Mutations in a minibinder against the Thoeris protein ThsB

The target is a ThsB TIR-like domain-containing protein from Pseudomonadota: MADNKVIFVAFAIEDENIRNMIKGQSLRTDSPFEYIDMSVKEAYEEEWKKKVRTRILRSDGVLVIVSKNSLNSSGQQWEIQCAKEEKKKIRGIWAYKEDRTDLAGVDTMVWTWDNIAAWINSL

The starting binder has 85 residues in three helices: QTRAEKLKEAFEEGMEGQKEKILEAASEDLEKLQEALDQAISMYEWFRDNGKDFIDSLSDYEELLESFREMVETAKKLLEEKRRQ

Structure prediction before any mutation:
Amino acid sequence: MADNKVIFVAFAIEDENIRNMIKGQSLRTDSPFEYIDMSVKEAYEEEWKKKVRTRILRSDGVLVIVSKNSLNSSGQQWEIQCAKEEKKKIRGIWAYKEDRTDLAGVDTMVWTWDNIAAWINSL
Amino acid sequence: QTRAEKLKEAFEEGMEGQKEKILEAASEDLEKLQEALDQAISMYEWFRDNGKDFIDSLSDYEELLESFREMVETAKKLLEEKRRQ
């Protein structure tokens, strides 16, 4: 019996509507993964980073929502780098059909349930 | 609140957020509105192709799919109106 995986989702704020679609996917009855809420607001940048690192450490992997917005998102880029430092498995999904942005260091796939489930099951 | 209700709400939250972006973009410029429309189309197409595996109730699935379709059509109408301005 496979245990559910805990997934940290890294995204640019401009893509939060896609993040909510991913949240919906995690709630399917037989979903292979559970979503960690990444909405951290802190007055001090270092407290934000500490909380995010803790959540990444709890995760079994990091799913990256990739779009052209990722290229200008220092928060998402920091989350990706943190995941690399903590040696977490990382996989991207393209948020939008007509946006195939290549985000350095992130292997990215087409956003489908089958692709997400297959990746989660490989963790 | 049930797991099925939370799942439906998460999809609705994503759609409602995109509707807000469309309205905001319509007050800004054509480029922003075109981007919002392209994003809405991607969400609609994803739900059309994948959503039935997530929403157990056929009537709930069809209601959500129609809502996504209406969102896209509204964005198209707003884009046409803005081009005439």
């Amino acid at each position: 019996m496979a245990d559910n995986k805990v997934i940290f989702v890294a995204f640019a704020i401009e893509d939060e509507n896609i993040r909510n679609m991913i949240k919906g996917q995690s709630l399917r009855t037989d979903s292979p993964f559970e979503y960690i809420d990444m909405s951290v607001k802190e007055a001090y940048e270092e407290e934000w980073k500490k909380k995010v690192r803790t959540r990444i450490l709890r995760s079994d992997g990091v799913l990256v929502i990739v779009s052209k917005n990722s290229l200008n998102s220092s928060g998402q880029q920091w989350e990706i780098q943190c995941a690399k430092e903590e040696k977490k498995k990382i996989r991207g999904i393209w948020a939008y059909k007509e946006d195939r942005t290549d985000l350095a260091g992130v292997d990215t796939m087409v956003w489908t349930w089958d692709n997400i489930a297959a990746w989660i099951n490989s963790l | 609140q049930t797991r099925a209700e939370k799942l439906k709400e998460a999809f609705e939250e994503g759609m409602e957020g995109q509707k807000e972006k469309i309205l905001e973009a319509a007050s800004e410029d054509l480029e922003k509105l075109q981007e919002a429309l392209d994003q809405a189309i991607s969400m609609y197409e994803w739900f059309r192709d994948n959503g039935k595996d997530f929403i157990d109730s056929l009537s709930d699935y069809e209601e959500l799919l129609e809502s996504f379709r209406e969102m896209v059509e509204t964005a198209k109408k707003l884009l046409e109106e803005k081009r005439r301005q």

The site centers on the target helix spanning N17 to L27 and the loop residue R28, and extends to the target loops around Y96 and W111. All structures and binding changes here are predicted and scored by computer, with no laboratory measurement. Each design is compared with the baseline, the best design so far, and every mutation is in the binder.

1. Q: What does R3M+F68V, in helices 1 and 3, do to the starting design?
A: It is predicted to weaken binding. Binder R3 hydrogen-bonds to the backbone of target L27 and R28, while binder F68 rests against target M21. Methionine cannot donate those bonds and valine has less reach, so either could be responsible, but the design has no reliable placement on the target.

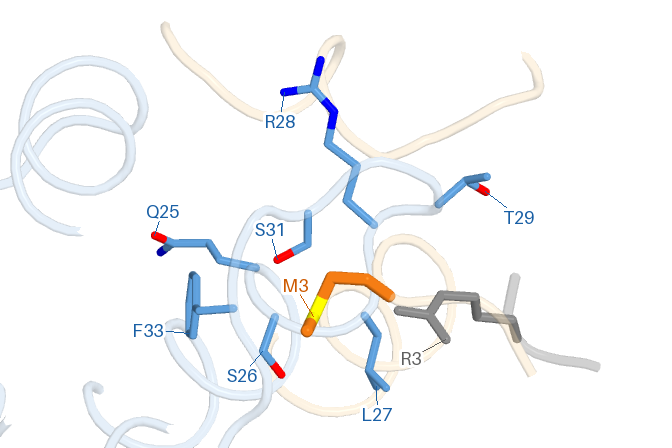
R3M laid onto the baseline pose near target L27 and R28, with the old side chain gray, the new one orange and target residues blue. The close-ups each come from a single predicted structure, whose polar contacts are dashed; the text goes by what most predictions agree on, which may be fewer bonds.

2. Q: How does Q39F+S42V, in helix 2, fare?
A: Predicted affinity decreases. Both original residues lie against target Y96, and binder S42 also hydrogen-bonds to the backbone of target K97. The new contacts are uncertain, though two nonpolar side chains may be a poor match for this partly polar loop.

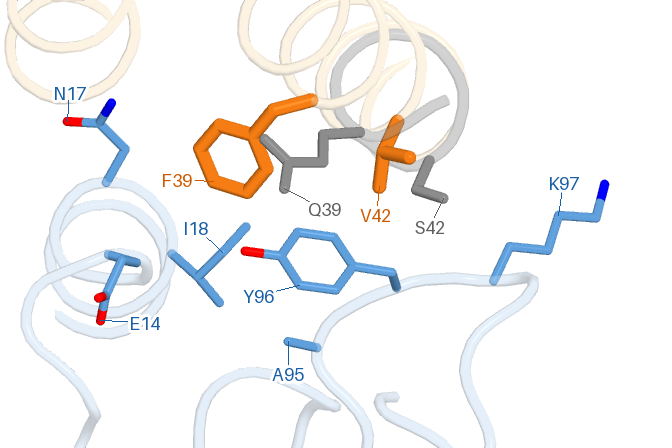
Q39F+S42V beside target Y96 and K97.

3. Q: What follows from F11M+S42A?
A: The predicted effect is negative. The binder gives up the ring covering target M21 and G24, along with the hydroxyl beside target K97. With no dependable structure for the pair, neither loss can be singled out.

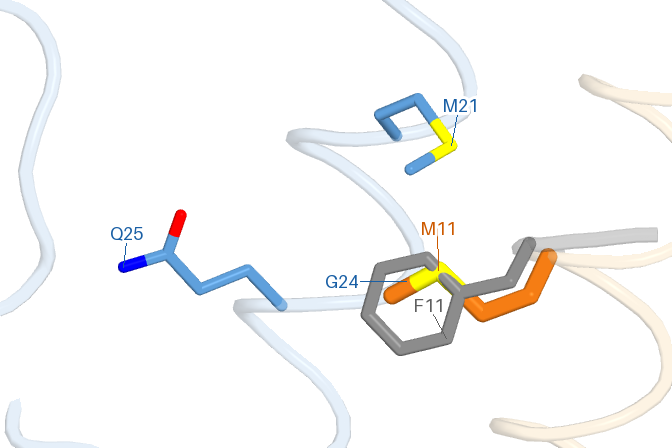
F11M with target M21, G24 and Q25.

4. Q: How does R3M+S42Y compare?
A: It is inferior by the score. Both original residues hydrogen-bond to the target backbone, at separate parts of the site. Tyrosine retains a hydroxyl but holds it much farther out than serine, which may spoil the fit. How this design docks is unclear.

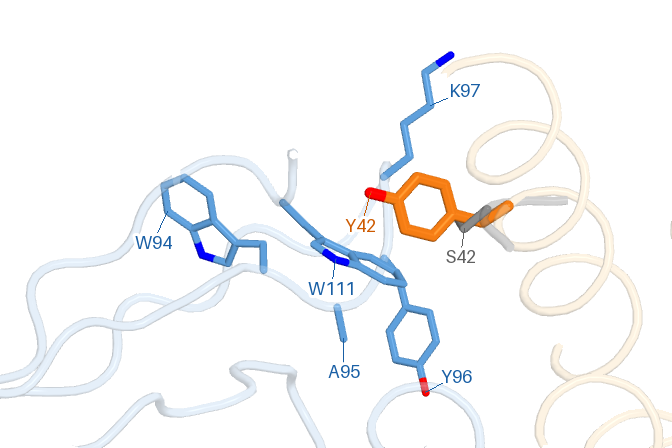
S42Y near target Y96, K97 and W111.

5. Q: What happens with G14M alone, in helix 1?
A: It is predicted to destabilize the complex. Binder G14 only grazes target N17 and N20. The design yields no trustworthy pose, but one inference is that the helices pass too closely here for a long side chain.

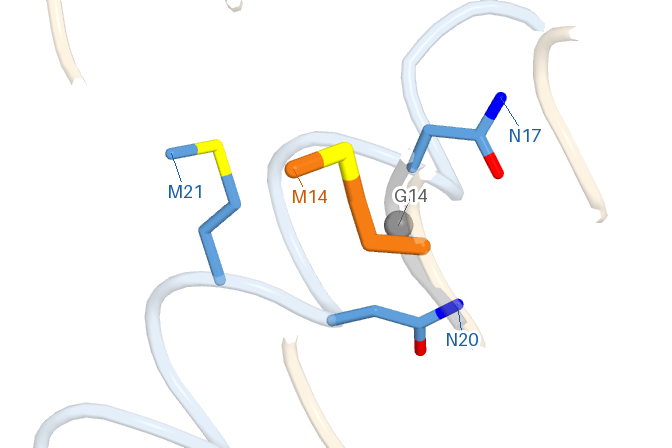
G14M opposite target N17, N20 and M21.

6. Q: And with G14Q+F68M?
A: Predicted affinity decreases sharply, and the binding geometry is again unresolved. Glutamine is polar but about as long as methionine, which fits a shortage of room at binder position 14. Removing the binder's F68 ring from target M21 may add to the cost.

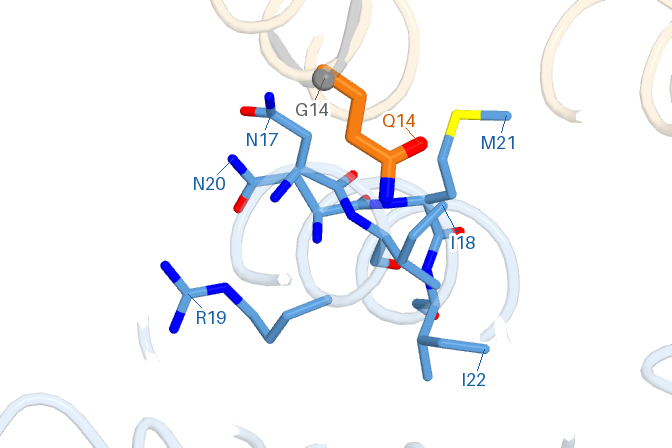
G14Q overlaid on the baseline pose, with target N17, N20 and M21.

7. Q: What is the effect of A10Y, in helix 1?
A: It is predicted to strengthen binding. Alanine reaches only target K23, whereas tyrosine spreads over target K23, G24 and L27. Glycine has no side chain, so target G24 plausibly leaves a shallow hollow for the ring. Binder F11 also gains contact with target Q25, while binder E13 eases off target N20. This design becomes the baseline.

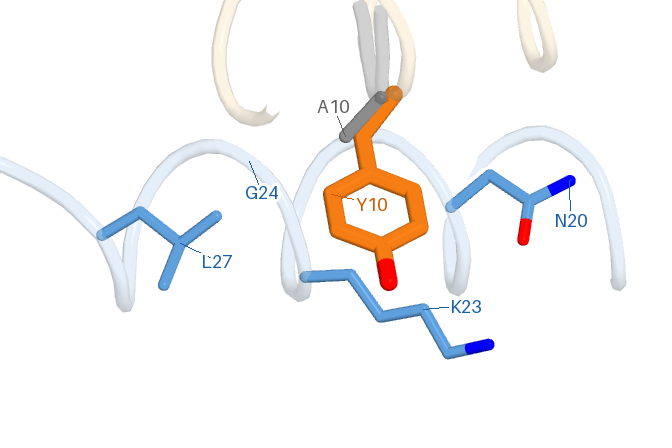
A10Y alongside target N20, K23, G24 and L27.

8. Q: With Y10 in place, what does F68H do?
A: The predicted effect is negative. Binder F68 just brushes target M21 in this baseline, and histidine makes no lasting target contact. So small a contact explains little, although the more polar ring may also pack less well within the binder.

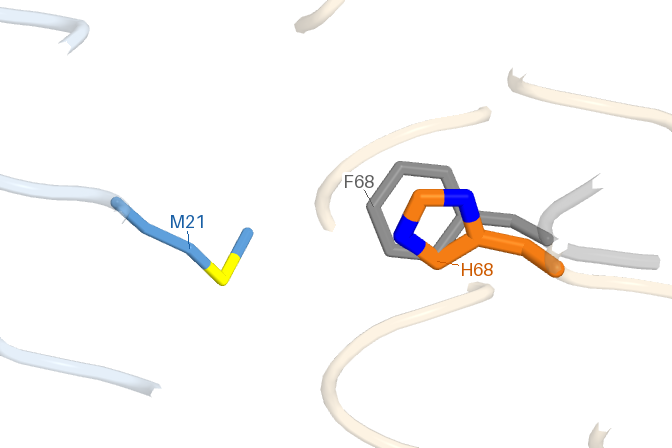
F68H and target M21.

9. Q: How does L7Y, in helix 1, turn out?
A: It is predicted to weaken binding. Leucine sits against target G24 and L27, while tyrosine keeps only the glycine contact. A branched aliphatic side chain seems to fit here better than a long, flat ring.

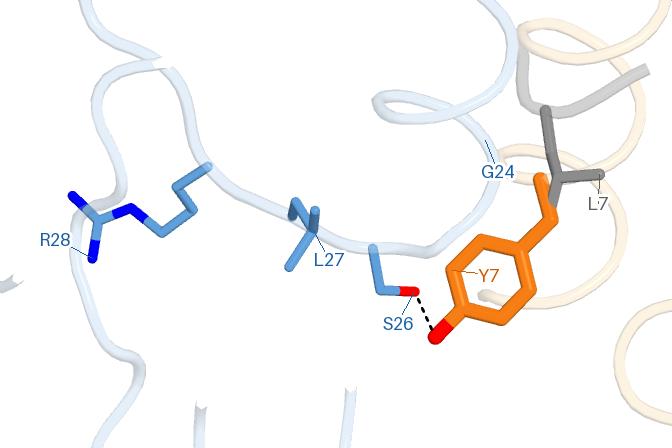
L7Y near target G24, L27 and R28.

10. Q: What comes of F11L+E45R?
A: The pair is predicted to destabilize the complex severely. Binder F11 covers target M21, G24 and Q25, and binder E45 forms a salt bridge with target K97. Leucine offers less surface, and arginine would put a positive charge beside that lysine. Both are plausible costs, though no reliable pose is available to check them.

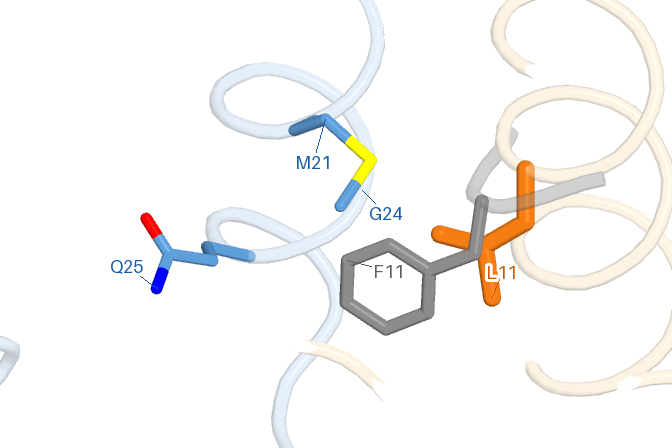
F11L facing target M21, G24 and Q25.

11. Q: What does Q39E+D53K, in helix 2, change?
A: Predicted affinity increases. Binder E39 leans on target Y96, as the glutamine does. Binder D53 hardly engages target R28, whereas the lysine forms a salt bridge with target D114. That charge pair is an appealing explanation, but neither mutation is tested alone. Both join A10Y in the baseline.

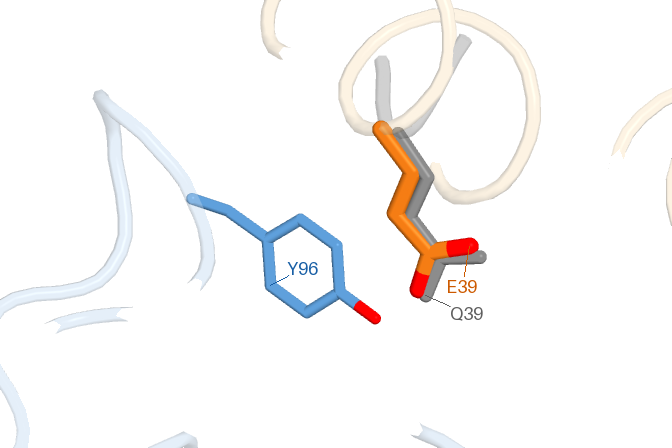
Q39E next to target Y96.

12. Q: How does F11Y fare?
A: It is far inferior by the score. Phenylalanine contacts target M21, G24 and Q25, but tyrosine retains only the methionine. The sole chemical difference is a hydroxyl, which suggests a snug, nonpolar spot with no room or partner for it.

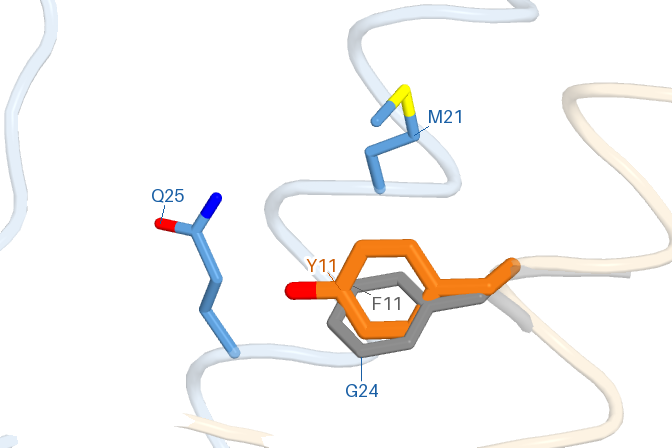
F11Y with target M21, G24 and Q25.

13. Q: What about K21H+E39M?
A: It is predicted to weaken binding. Binder K21 hydrogen-bonds to the backbone of target E14, while the shorter histidine holds no steady contact. The bond from the backbone of binder G17 to target N17 also disappears. Binder M39 still meets target Y96, so the contacts point toward K21H, though the lost negative charge could matter too.

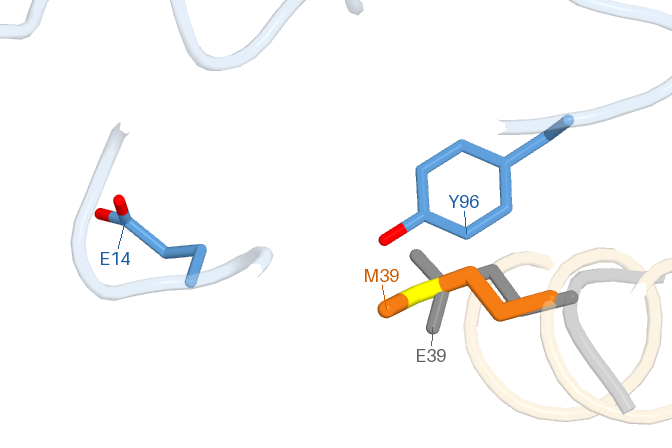
E39M near target E14 and Y96.

14. Q: What results from L7Y+E13S, in helix 1?
A: The predicted effect is strongly negative. Locally the tyrosine looks comfortable, keeping leucine's contacts with target G24, L27 and R28 and hydrogen-bonding to the backbone of the last two. Binder position 13 stays marginal. Elsewhere, binder F11 loses target Q25, binder M43 loses target I18, and binder W46 loses its bond to the backbone of target W111. The larger ring may shift the whole binder, although E13S could contribute.

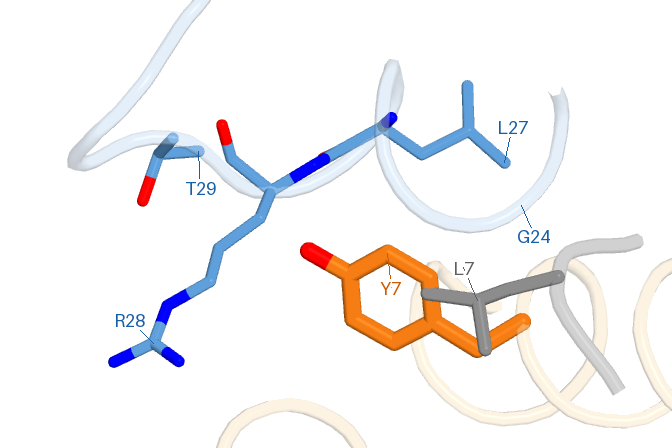
L7Y beside target G24, L27, R28 and T29.

15. Q: How does L7D+S42L compare with the baseline?
A: Predicted affinity decreases steeply, and no convincing bound arrangement emerges. Aspartate brings a charge to the nonpolar contact with target G24 and L27. Leucine lacks the hydroxyl with which binder S42 can bond to the backbone of target K97. Either mismatch might account for the drop.

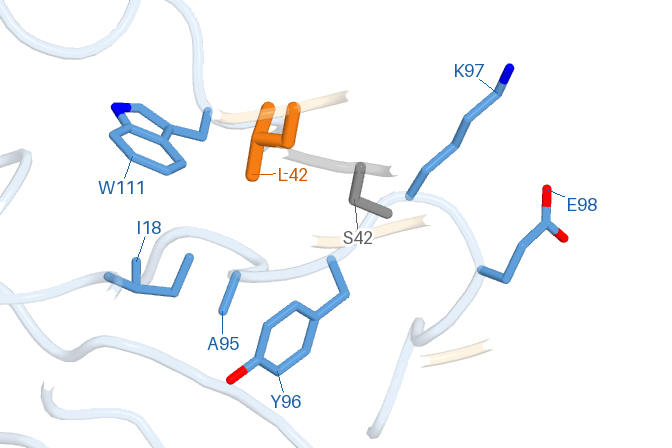
S42L among target I18, Y96, K97 and W111.

16. Q: What is the effect of D38N+N50E, in helix 2?
A: It is predicted to strengthen binding greatly. Binder N50 only skims target T112 and W113, whereas the longer glutamate presses against the threonine and hydrogen-bonds to the tryptophan's backbone. Binder N38 makes faint contact with target E98, where removing a negative charge may ease repulsion. The credit cannot be divided, and both mutations enter the baseline.

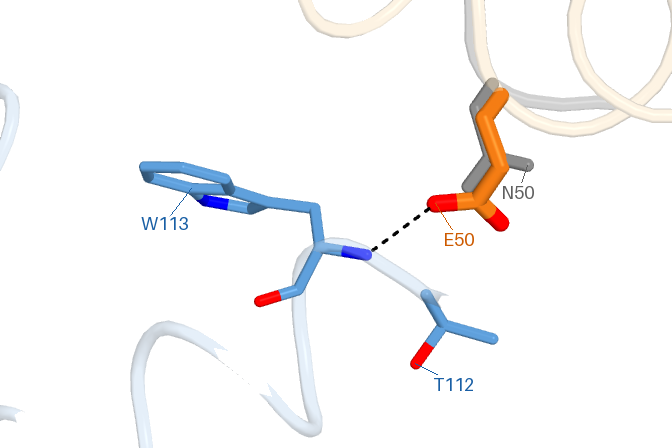
N50E with target T112 and W113.

17. Q: What does K21R+F68M do?
A: It is inferior by the score. Arginine keeps the charge but loses the hydrogen bond to the backbone of target E14, suggesting that lysine's geometry matters. Binder M68 makes less contact with target M21 than phenylalanine does, and binder M43 slips off target I18.

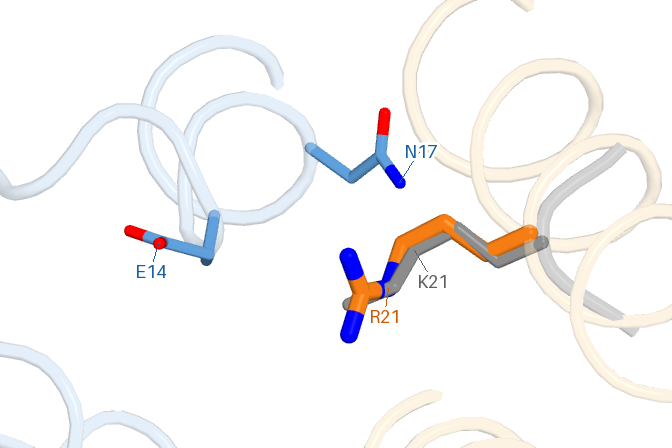
K21R near target E14 and N17.

18. Q: How does G17Q+W46M turn out?
A: It is predicted to destabilize the complex greatly. The backbone of binder G17 bonds to target N17, and binder W46 spans target M21, Q25 and W111. Glutamine may crowd the first contact, and methionine probably cannot fill tryptophan's space. The new pose is too uncertain to tell.

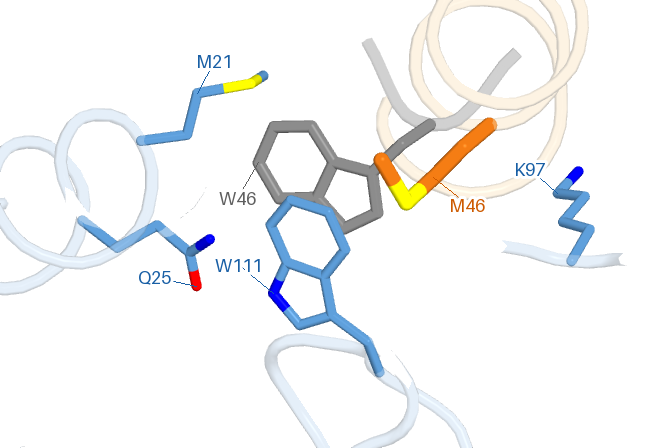
W46M superimposed on the baseline pose, with target M21, Q25, K97 and W111.

19. Q: What happens with Y10I+E80A?
A: Predicted affinity decreases by a wide margin. Isoleucine still meets target K23, G24 and L27, and binder position 80, in helix 3, has no stable target contact either way. However, binder L7 loses target R28 and binder F11 loses target Q25, while the backbone of binder K53 gains a bond to target R28. The tyrosine ring may help seat helix 1, though an indirect effect of E80A remains possible.

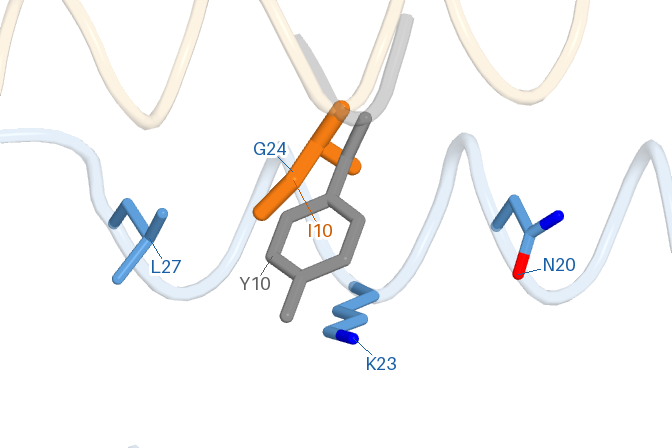
Y10I against target N20, K23, G24 and L27.

The best overall is design 16, which carries A10Y+D38N+Q39E+N50E+D53K. It is far superior to the start by the score, and its interface is predicted with confidence. Its sequence is: QTRAEKLKEYFEEGMEGQKEKILEAASEDLEKLQEALNEAISMYEWFRDEGKKFIDSLSDYEELLESFREMVETAKKLLEEKRRQ

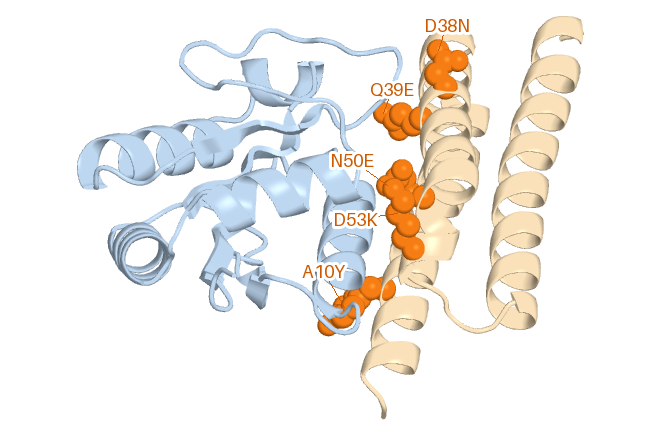
The whole final complex, with the target pale blue, the binder pale orange and side chains that differ from the start as orange spheres.

Along the target helix, the predictions favor closely fitted nonpolar and aromatic side chains. Binder L7, Y10 and F11 surround target G24, with Y10 the one gain isolated by a single mutation. Binder F11, M43, W46 and F68 gather around target M21, and binder F54 covers target Q25, R28 and W113.

Around that core, they favor polar side chains that reach the target backbone: binder R3 to target L27 and R28, binder K21 to target E14, binder S42 to target K97, and binder E50 to target W113. Acids meet the target's lysines, with binder E35 at target K68 and binder E45 and D49 at target K97. Binder N38, E39, E50 and K53 are supported only as pairs, and the K53 salt bridge is not among the final contacts.

The predictions argue against tyrosine at binder positions 7 and 11, long side chains at 14, and histidine at 68. With less certainty, since the mutations come paired, they also disfavor replacing binder R3, Y10, G17, K21, S42 or W46, or reversing the charge of binder E45. A new local contact is worth little if the rest of the modelled interface loosens.